# Substitutions in an antibody Fv against a stress-response A/B barrel protein

The target, a stress-response A/B barrel domain-containing protein from Alphaproteobacteria (possibly one domain of it): MINHIVLFKFKESLSLQDIDHLFTQIRKLSEFFPGIQNFSWGPNNSSYGLNRGFEYALFLQFDSEETRKQYGAHPLNEEISEKIVRPALENGLESSLVVDFETV

The starting antibody Fv: VH: QVQLVQSGAEVKKPGASVKVSCRASGYTYDYIIFHWVRQAPGQGLEWMGWSYLNNGQTNYTQKFQGRVTLTTDTSINTAYMELSRLRPDDTAVYYCARLAFDLERGFALDPWGQGTLVTVSS VL: QSVLTQPPSASGSPGQSVTISCTGTSNDFGYGYFVSWYQHHPGKAPKLMIYEASKRPSGVPDRFSGSKSGNTASLTVSGLQAEDEADYYCNSVLNANTWVFGGGTKLTVL

Backbone model:
């Protein structure tokens, strides 16, 4: 199992409906791959004061490296990234943080 | 409004090749995934493969491996399907279709091209 | 290579309802509900009637409906009209790279 976490800093101009739409499209994309499971997302509600402006997170798991490669290289992933995610980010890709790890 | 316009009907002899074009209009960028589907006389729809306009990435069914070549030309928003070593049972209408990905159509094939009849006979 | 099974034919009289099934394995329907239905009149391009198992695109009459339960998707055509006489295909995504059509059902309006 490979855990995939993405944190986002969205433009202040985005409505809650815009954000919901964005994550709905990512969820549909994740369901396109049989090897992806446990997709979830939500607002960052940490009380530590350490969010660094990352207001939203998503989580999913890949069952294998092959699934991760298929996901990362897929044309629909590129389309969502370019048409939906990147325009929503405050400062482009610098406003996203990606962490992948295997459970130890 | 996206439209797909295909090249005209073709008549070929066994052993030849055919190249069918599919041009997309109504797009301002190159995120188009073209699917190819054929229907032989008296048969159902048969999925052949897809190509991605942006970078030429492809995938196609094992049945056509070694005989089908899917290519793209981003400068004219066009995908091509070339089928080689034609046999009489390759006689079919060949369709292109776009993979939609939006809230109104989900992951579905819409729109479709008008179809291209390819006849393979001696 | 159809791994999705449809009845080869179905029929009904004008005004009746007909249901067409599309049955596969769990792998045929993936993790989601990415079943679509296409109406195909001879000599014309296939037309999208249902997406995501049960949703209608704009312009499709509400007498067309879809559902999915387990490994079986269904297309129901109510209030049959003569123009509904066509071939109907289910389509699914086995994975992000592989697509499959059912064998098709010829719907006859008596």
């Amino acid at each position: 199992m490979i855990n995939h976490i993405v944190l986002f800093k969205f433009k202040e101009s985005l409505s809650l409906q815009d954000i919901d739409h964005l994550f709905t499209q990512i969820r549909k994309l994740s369901e396109f791959f049989p090897g992806i499971q446990n997709f979830s997302w939500g607002p960052n509600n940490s009380s530590y004061g350490l969010n660094r402006g990352f207001e939203y997170a998503l989580f999913l798991q890949f069952d294998s490296e092959e699934t991760r490669k298929q996901y990362g290289a897929h044309p629909l992933n590129e389309e969502i990234s370019e048409k939906i995610v990147r325009p929503a980010l405050e400062n482009g890709l610098e406003s996203s943080l990606v962490v992948d790890f295997e459970t130890v | 409004q996206v439209q797909l316009v295909q090249s005209g009907a073709e008549v070929k002899k066994p052993g030849a090749s055919v190249k069918v074009s599919c041009r997309a209009s109504g797009y301002t960028y190159d995120y188009i995934i073209f699917h190819w589907v054929r229907q032989a006389p008296g048969q159902g729809l048969e999925w052949m493969g897809w190509s991605y306009l942006n970078n030429g990435q492809t995938n196609y069914t094992q049945k056509f491996q070694g005989r089908v070549t899917l290519t793209t030309d981003t400068s004219i928003n066009t995908a091509y399907m070339e089928l080689s070593r034609l046999r009489p049972d390759d006689t079919a209408v060949y369709y292109c279709a776009r993979l939609a990905f939006d809230l109104e159509r989900g992951f579905a094939l819409d729109p479709w091209g008008q179809g291209t009849l390819v006849t393979v006979s001696s | 290579q159809s791994v999705l099974t449809q009845p080869p034919s179905a029929s009904g009289s004008p005004g009746q309802s007909v249901t067409i099934s599309c049955t596969g394995t769990s792998n045929d329907f993936g993790y989601g509900y990415f079943v679509s239905w296409y109406q195909h009149h001879p000599g014309k391009a296939p037309k999208l009637m249902i997406y995501e198992a049960s949703k209608r695109p704009s312009g499709v009459p509400d007498r067309f409906s879809g559902s999915k339960s387990g490994n079986t998707a269904s297309l129901t055509v109510s209030g049959l009209q003569a123009e509904d006489e066509a071939d109907y295909y289910c389509n699914s995504v086995l994975n992000a790279n592989t697509w499959v059509f059912g064998g098709g059902t010829k719907l006859t309006v008596l």

The site is largely helical. One stretch, from H21 to F32, includes the charged K28 and E31. Another, from H74 to K83, sets the nonpolar P75, L76 and I80 among the acidic E78, E79 and E82. The starting heavy chain covers the second stretch and reaches the first with CDR-H3, while the light chain gathers around F32.

Binder residues carry the prefix H: (heavy) or L: (light), target residues have none, and numbering is sequential along each chain. Nothing is measured in a laboratory: the structures are predicted, and each outcome is called from a computed score. Every step modifies the best design so far and is compared with it.

## 1. L:Y31H

Predicted binding is essentially unchanged by L:Y31H. In CDR-L1, the tyrosine rests on P34, whereas the smaller histidine rests on E31; elsewhere, H:F101 picks up E79. One peripheral contact seems about as useful as the other, and the starting design stays.

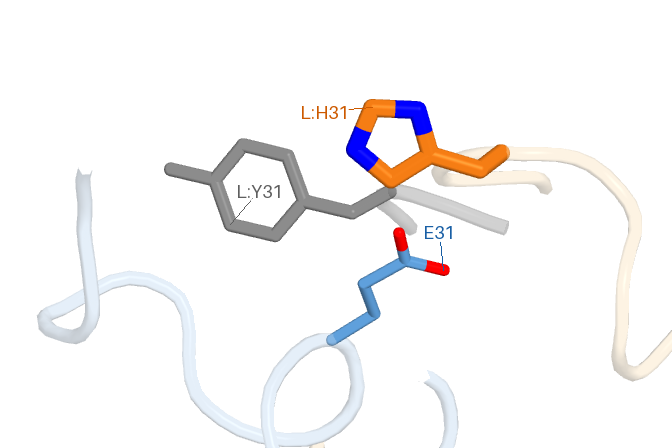
L:Y31H beside E31, with the old side chain in gray, the new one in orange and the target in blue. Here and below, any dashes link polar atoms that lie close in one sampled model; only those that persist from model to model count as bonds in the text.

## 2. H:N54D + H:Q57K + L:F34R

The combination H:N54D + H:Q57K + L:F34R brings a large predicted loss and is dropped. Originally, H:N54 hydrogen-bonds to E78, H:Q57 touches P75, and L:F34 lies against E31 and F32. The variant cannot be placed reliably. An acid beside E78 and a missing ring beside F32 are both plausible causes.

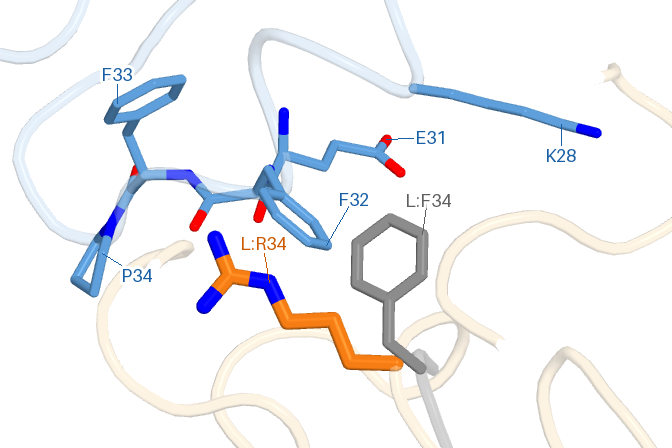
L:F34R laid onto the earlier design's pose, near K28, E31 and F32.

## 3. L:F34M + L:N97G

With L:F34M + L:N97G, predicted binding is sharply reduced, and no trustworthy pose emerges. Flexible methionine replaces the ring against E31 and F32, while glycine removes a CDR-L3 side chain that grazes H74. Both discarded variants lacking L:F34 hint that its ring matters, though neither isolates it.

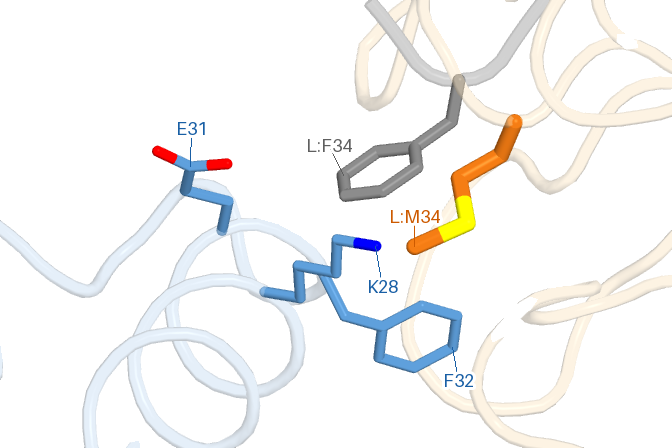
L:F34M with K28, E31 and F32.

## 4. H:D102E + L:Y31K

H:D102E + L:Y31K gives a predicted gain and becomes the best design so far. The CDR-H3 acid exchanges faint contacts with Q25 and K28 for a faint one with E79. The lysine leaves P34 for E31, and H:N54 loses its hydrogen bond to E78. Since histidine also reaches E31 without benefit, lysine's positive charge may be what helps, but no salt bridge appears and the credit belongs to the pair.

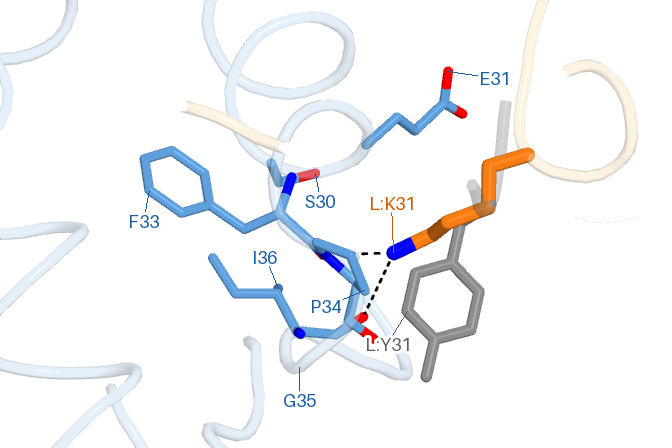
L:Y31K near S30, E31 and P34.

## 5. H:W50Y + H:G106I + L:N97D

The variant H:W50Y + H:G106I + L:N97D is far inferior by the score and is set aside. It shrinks the CDR-H2 ring covering P75, adds bulk at a CDR-H3 glycine with no lasting target contact, and charges a residue that skims Q70 and H74. Without a dependable pose, the responsible substitution cannot be identified.

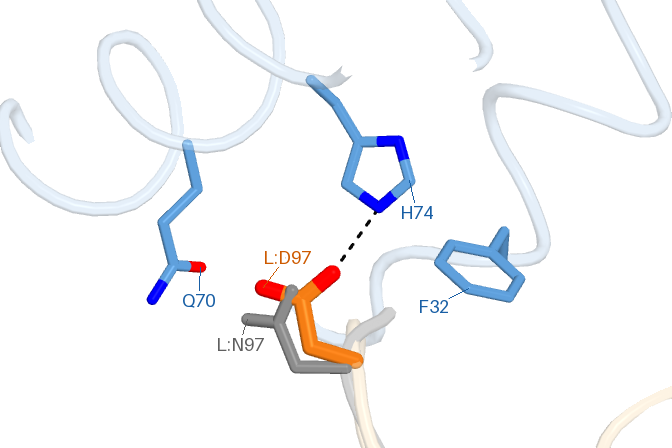
L:N97D with F32, Q70 and H74.

## 6. H:Y52R + H:F101H

Predicted binding is greatly reduced by H:Y52R + H:F101H, which is not kept. H:Y52 had covered P75 and E78 and hydrogen-bonded to the latter, while H:F101 had spanned Q25, K28, L76 and I80. The new pose is too uncertain to interpret, but more polar side chains may be poor partners for the proline, leucine and isoleucine.

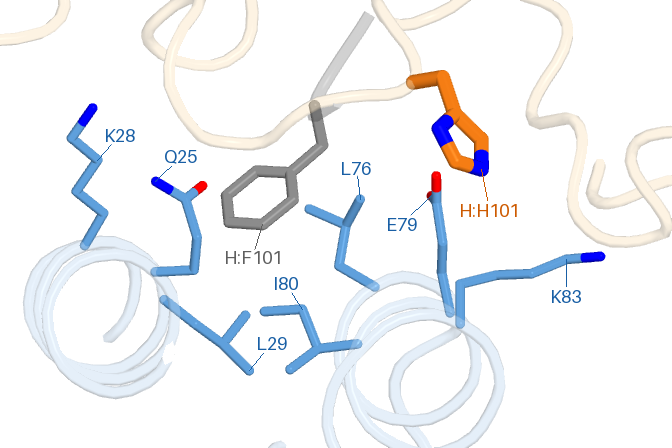
H:F101H laid onto the earlier design's pose, among Q25, K28, L76 and I80.

## 7. H:Y29F + H:L103W

H:Y29F + H:L103W leaves predicted binding about level, so the step 4 design stands. Neither original residue holds a steady contact in that design, and the phenylalanine finds none either. The tryptophan settles against H21, T24 and Q25, but covering this polar patch apparently adds little.

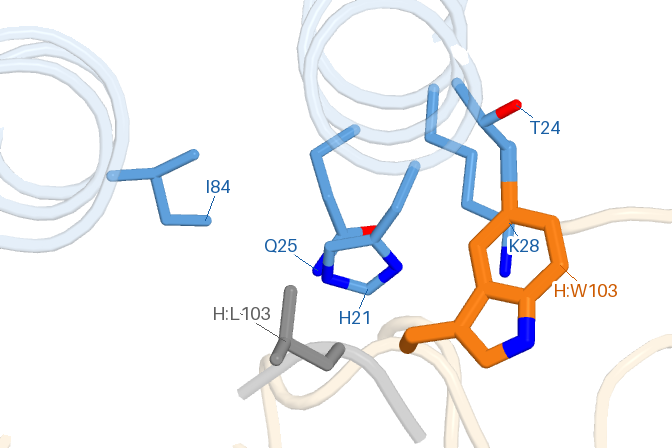
H:L103W against H21, T24 and Q25.

## 8. H:Y52F

The single substitution H:Y52F produces a predicted loss and is rejected. The ring still sits on P75 and E78, but removing its hydroxyl removes the hydrogen bond to E78. A new contact between L:Y33 and R27 does not compensate. The hydroxyl therefore seems valuable in its own right.

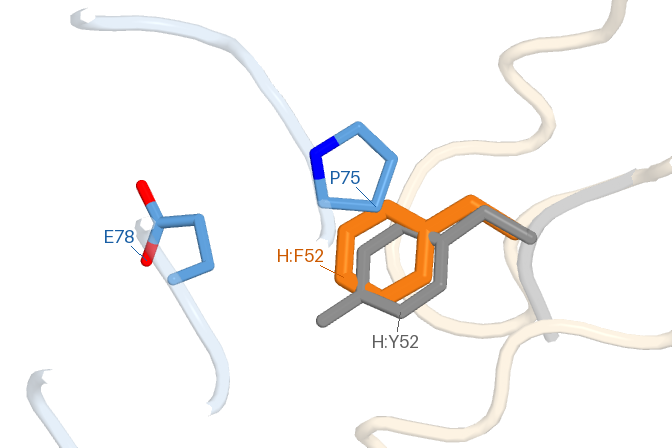
H:Y52F beside P75 and E78.

## 9. H:I33F + H:Y52L + H:L103T

A large predicted loss follows H:I33F + H:Y52L + H:L103T, and the variant, lacking a credible pose, is discarded. Phenylalanine may crowd the place where H:I33 meets P75 and L76, and leucine cannot reproduce the bond from H:Y52 to E78. H:L103 has no stable contact to lose.

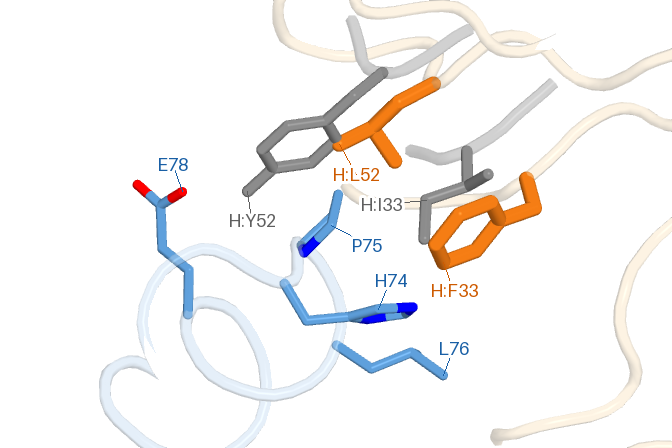
H:I33F + H:Y52L with H74, P75, L76 and E78.

## 10. H:N54D

On its own, H:N54D is inferior by the score, and the asparagine stays. By now this CDR-H2 amide only brushes E78. Aspartate has nearly the same shape but brings a negative charge close to the glutamate, so repulsion is the likely cause.

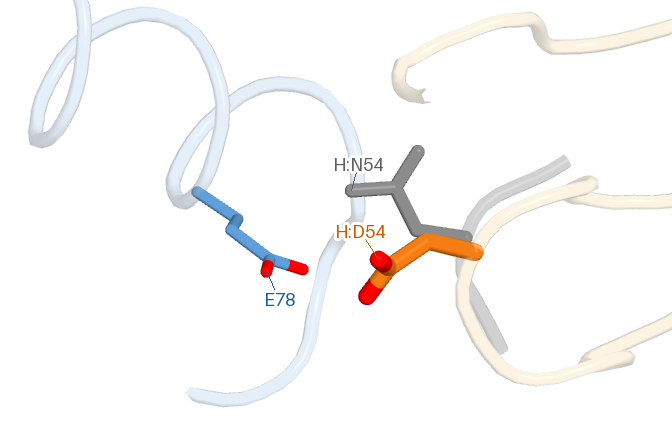
H:N54D next to E78.

## 11. H:Y31T + H:F101V + H:A108E

Predicted binding is improved by H:Y31T + H:F101V + H:A108E, and all three are carried forward. In CDR-H1, a ring spread over E78, E79, E82 and K83 gives way to threonine, which hydrogen-bonds to E79 and makes a backbone hydrogen bond with K83. Valine withdraws from Q25, K28 and L76 to sit on E79 and I80. Position H:108 has no steady contact before or after.

Around them, H:Y27 bonds to K83, H:I33 reaches E79, H:Y52 switches its bond from E78 to E79, and L:K55 is no longer close to the like-charged K28. Smaller side chains may allow a better polar fit, although no single substitution can be credited.

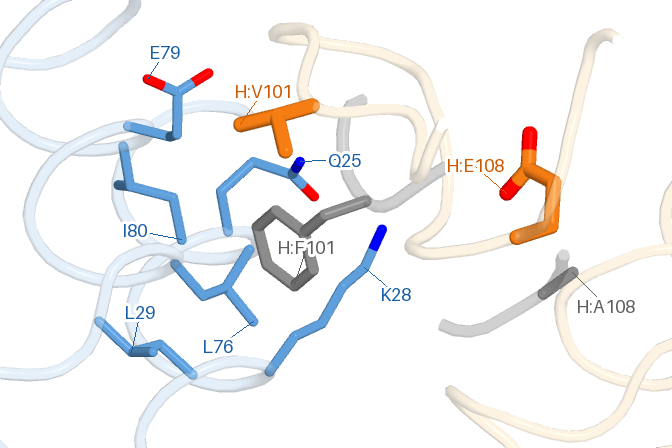
H:F101V + H:A108E with Q25, K28, L76, E79 and I80.

## 12. H:Y52H + H:R105E

H:Y52H + H:R105E is far inferior by the score and goes no further. The tyrosine had covered P75, E78 and E79, bonding to E79, and H:R105 had made a backbone hydrogen bond with Q25. No reliable pose remains. Histidine may be too short, or the charge reversal may unsettle CDR-H3.

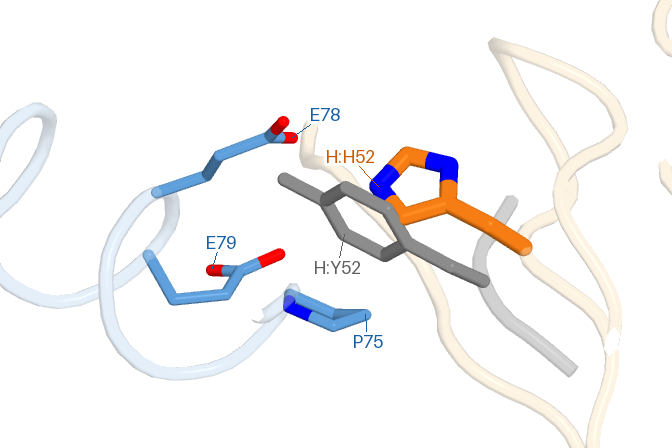
H:Y52H near P75, E78 and E79.

## 13. H:G106I

H:G106I yields a predicted gain and is retained. Where glycine scarcely reaches K28, isoleucine nestles against Q25, K28, L76 and I80. H:V101 extends to K83 and I84, and H:Y52 regains its bond to E78. In exchange, H:E102 and H:R105 lose backbone hydrogen bonds with Q25, and H:F107 leaves I80.

The isoleucine takes up the very surface that H:F101 once occupied. Competition with that ring could explain why the same substitution appears in the losing variant of step 5, though the other two changes there could equally be responsible.

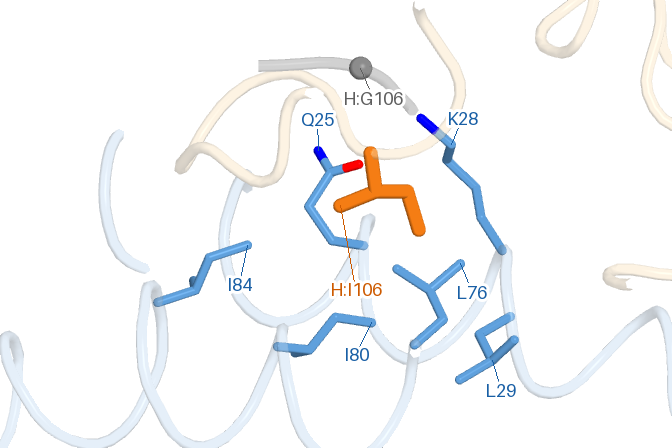
H:G106I among Q25, K28, L76 and I80, with the old binder laid onto the new pose.

## 14. H:Y52W + H:F107Y

Under H:Y52W + H:F107Y, predicted binding is strongly reduced, so both are dropped. Tryptophan keeps the hydrogen bond to E79 but loses the one to E78. The new CDR-H3 tyrosine preserves the contacts with K28, F32 and L76 and adds a bond to the backbone of L29, while H:I33 gains L76. The lost bond may matter, as may the cost of bringing a hydroxyl into greasy surroundings.

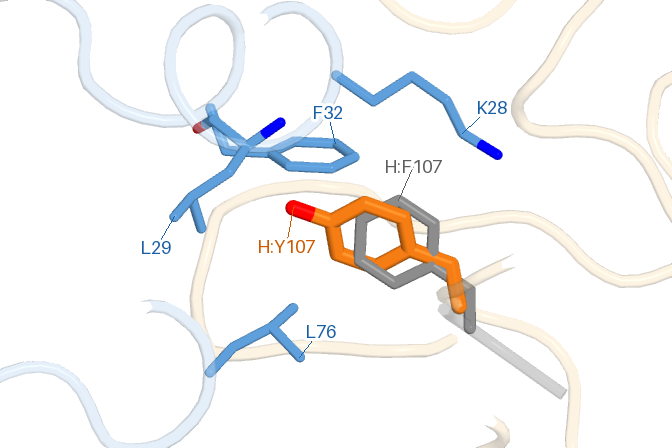
H:F107Y with K28, L29, F32 and L76.

## 15. H:R105T + H:F107Y + L:E52Y

The result of H:R105T + H:F107Y + L:E52Y is a large predicted loss, and the step 13 design stands. Position H:105 stays marginal, and H:Y107 bonds to the backbone of Q25 and L29. In CDR-L2, the salt bridge to K28 becomes a ring contact with K28 and a hydrogen bond to Q25. H:I33 again gains L76, but H:I106 loses K28 and L76, and H:L103 loses D18. The added hydrogen bonds seem poor compensation for the lost charge pair and packing.

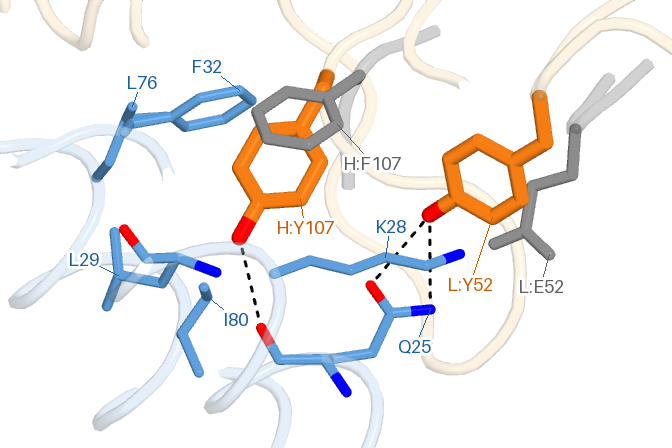
H:F107Y + L:E52Y with Q25, K28, L29, F32 and L76.

## 16. H:E102D + L:Y33R

H:E102D + L:Y33R is superior by the score and is kept. The restored aspartate, like the glutamate, only skirts Q25 and I84. In CDR-L1, a tyrosine resting on K28 becomes an arginine that forms a salt bridge with E31. H:I33 gains L76, H:I106 gains L29, and H:E104 gains a backbone hydrogen bond with K28 while giving up packing against H21; L:A96 leaves F32. The salt bridge is the likeliest contributor, though it is not tested alone.

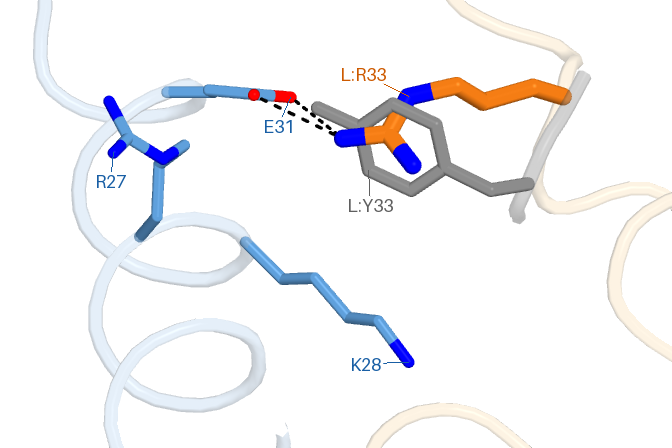
L:Y33R with R27, K28 and E31.

## What the target wants from a binder

The best design overall is that of step 16, which differs from the start by H:Y31T + H:F101V + H:G106I + H:A108E + L:Y31K + L:Y33R. Its predicted binding is greatly improved, and its interface is modelled with confidence.

Its sequence: VH: QVQLVQSGAEVKKPGASVKVSCRASGYTYDTIIFHWVRQAPGQGLEWMGWSYLNNGQTNYTQKFQGRVTLTTDTSINTAYMELSRLRPDDTAVYYCARLAVDLERIFELDPWGQGTLVTVSS VL: QSVLTQPPSASGSPGQSVTISCTGTSNDFGKGRFVSWYQHHPGKAPKLMIYEASKRPSGVPDRFSGSKSGNTASLTVSGLQAEDEADYYCNSVLNANTWVFGGGTKLTVL

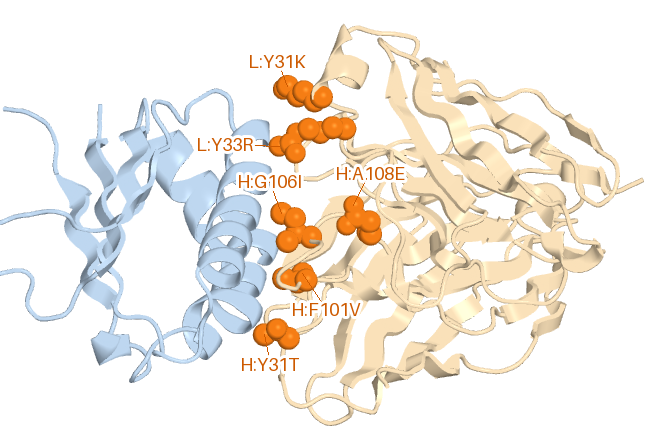
The final complex, with the target in pale blue, the binder in pale orange and the side chains that differ from the start as orange spheres.

The predictions favor a nonpolar center built from CDR-H3: isoleucine at H:106 against L29, L76 and I80, valine at H:101 against I80 and I84, and phenylalanine at H:107 against F32 and L76. H:I33 and H:W50 cover P75, and the L:F34 ring meets F32. Around this center they favor hydroxyls at H:Y52 and H:T31 for E78 and E79, an acid at L:52 for K28, and positive side chains at L:31 and L:33 near E31.

They disfavor an acid at H:54 and the loss of the H:Y52 hydroxyl, the two penalties shown in isolation. Variants that replace L:F34 or L:E52, or add a hydroxyl at H:107, also fare badly, but always alongside other substitutions. Extra bulk at H:103 shows no evident benefit, and new hydrogen bonds are no guarantee of a predicted gain when they come at the expense of existing bonds or packing.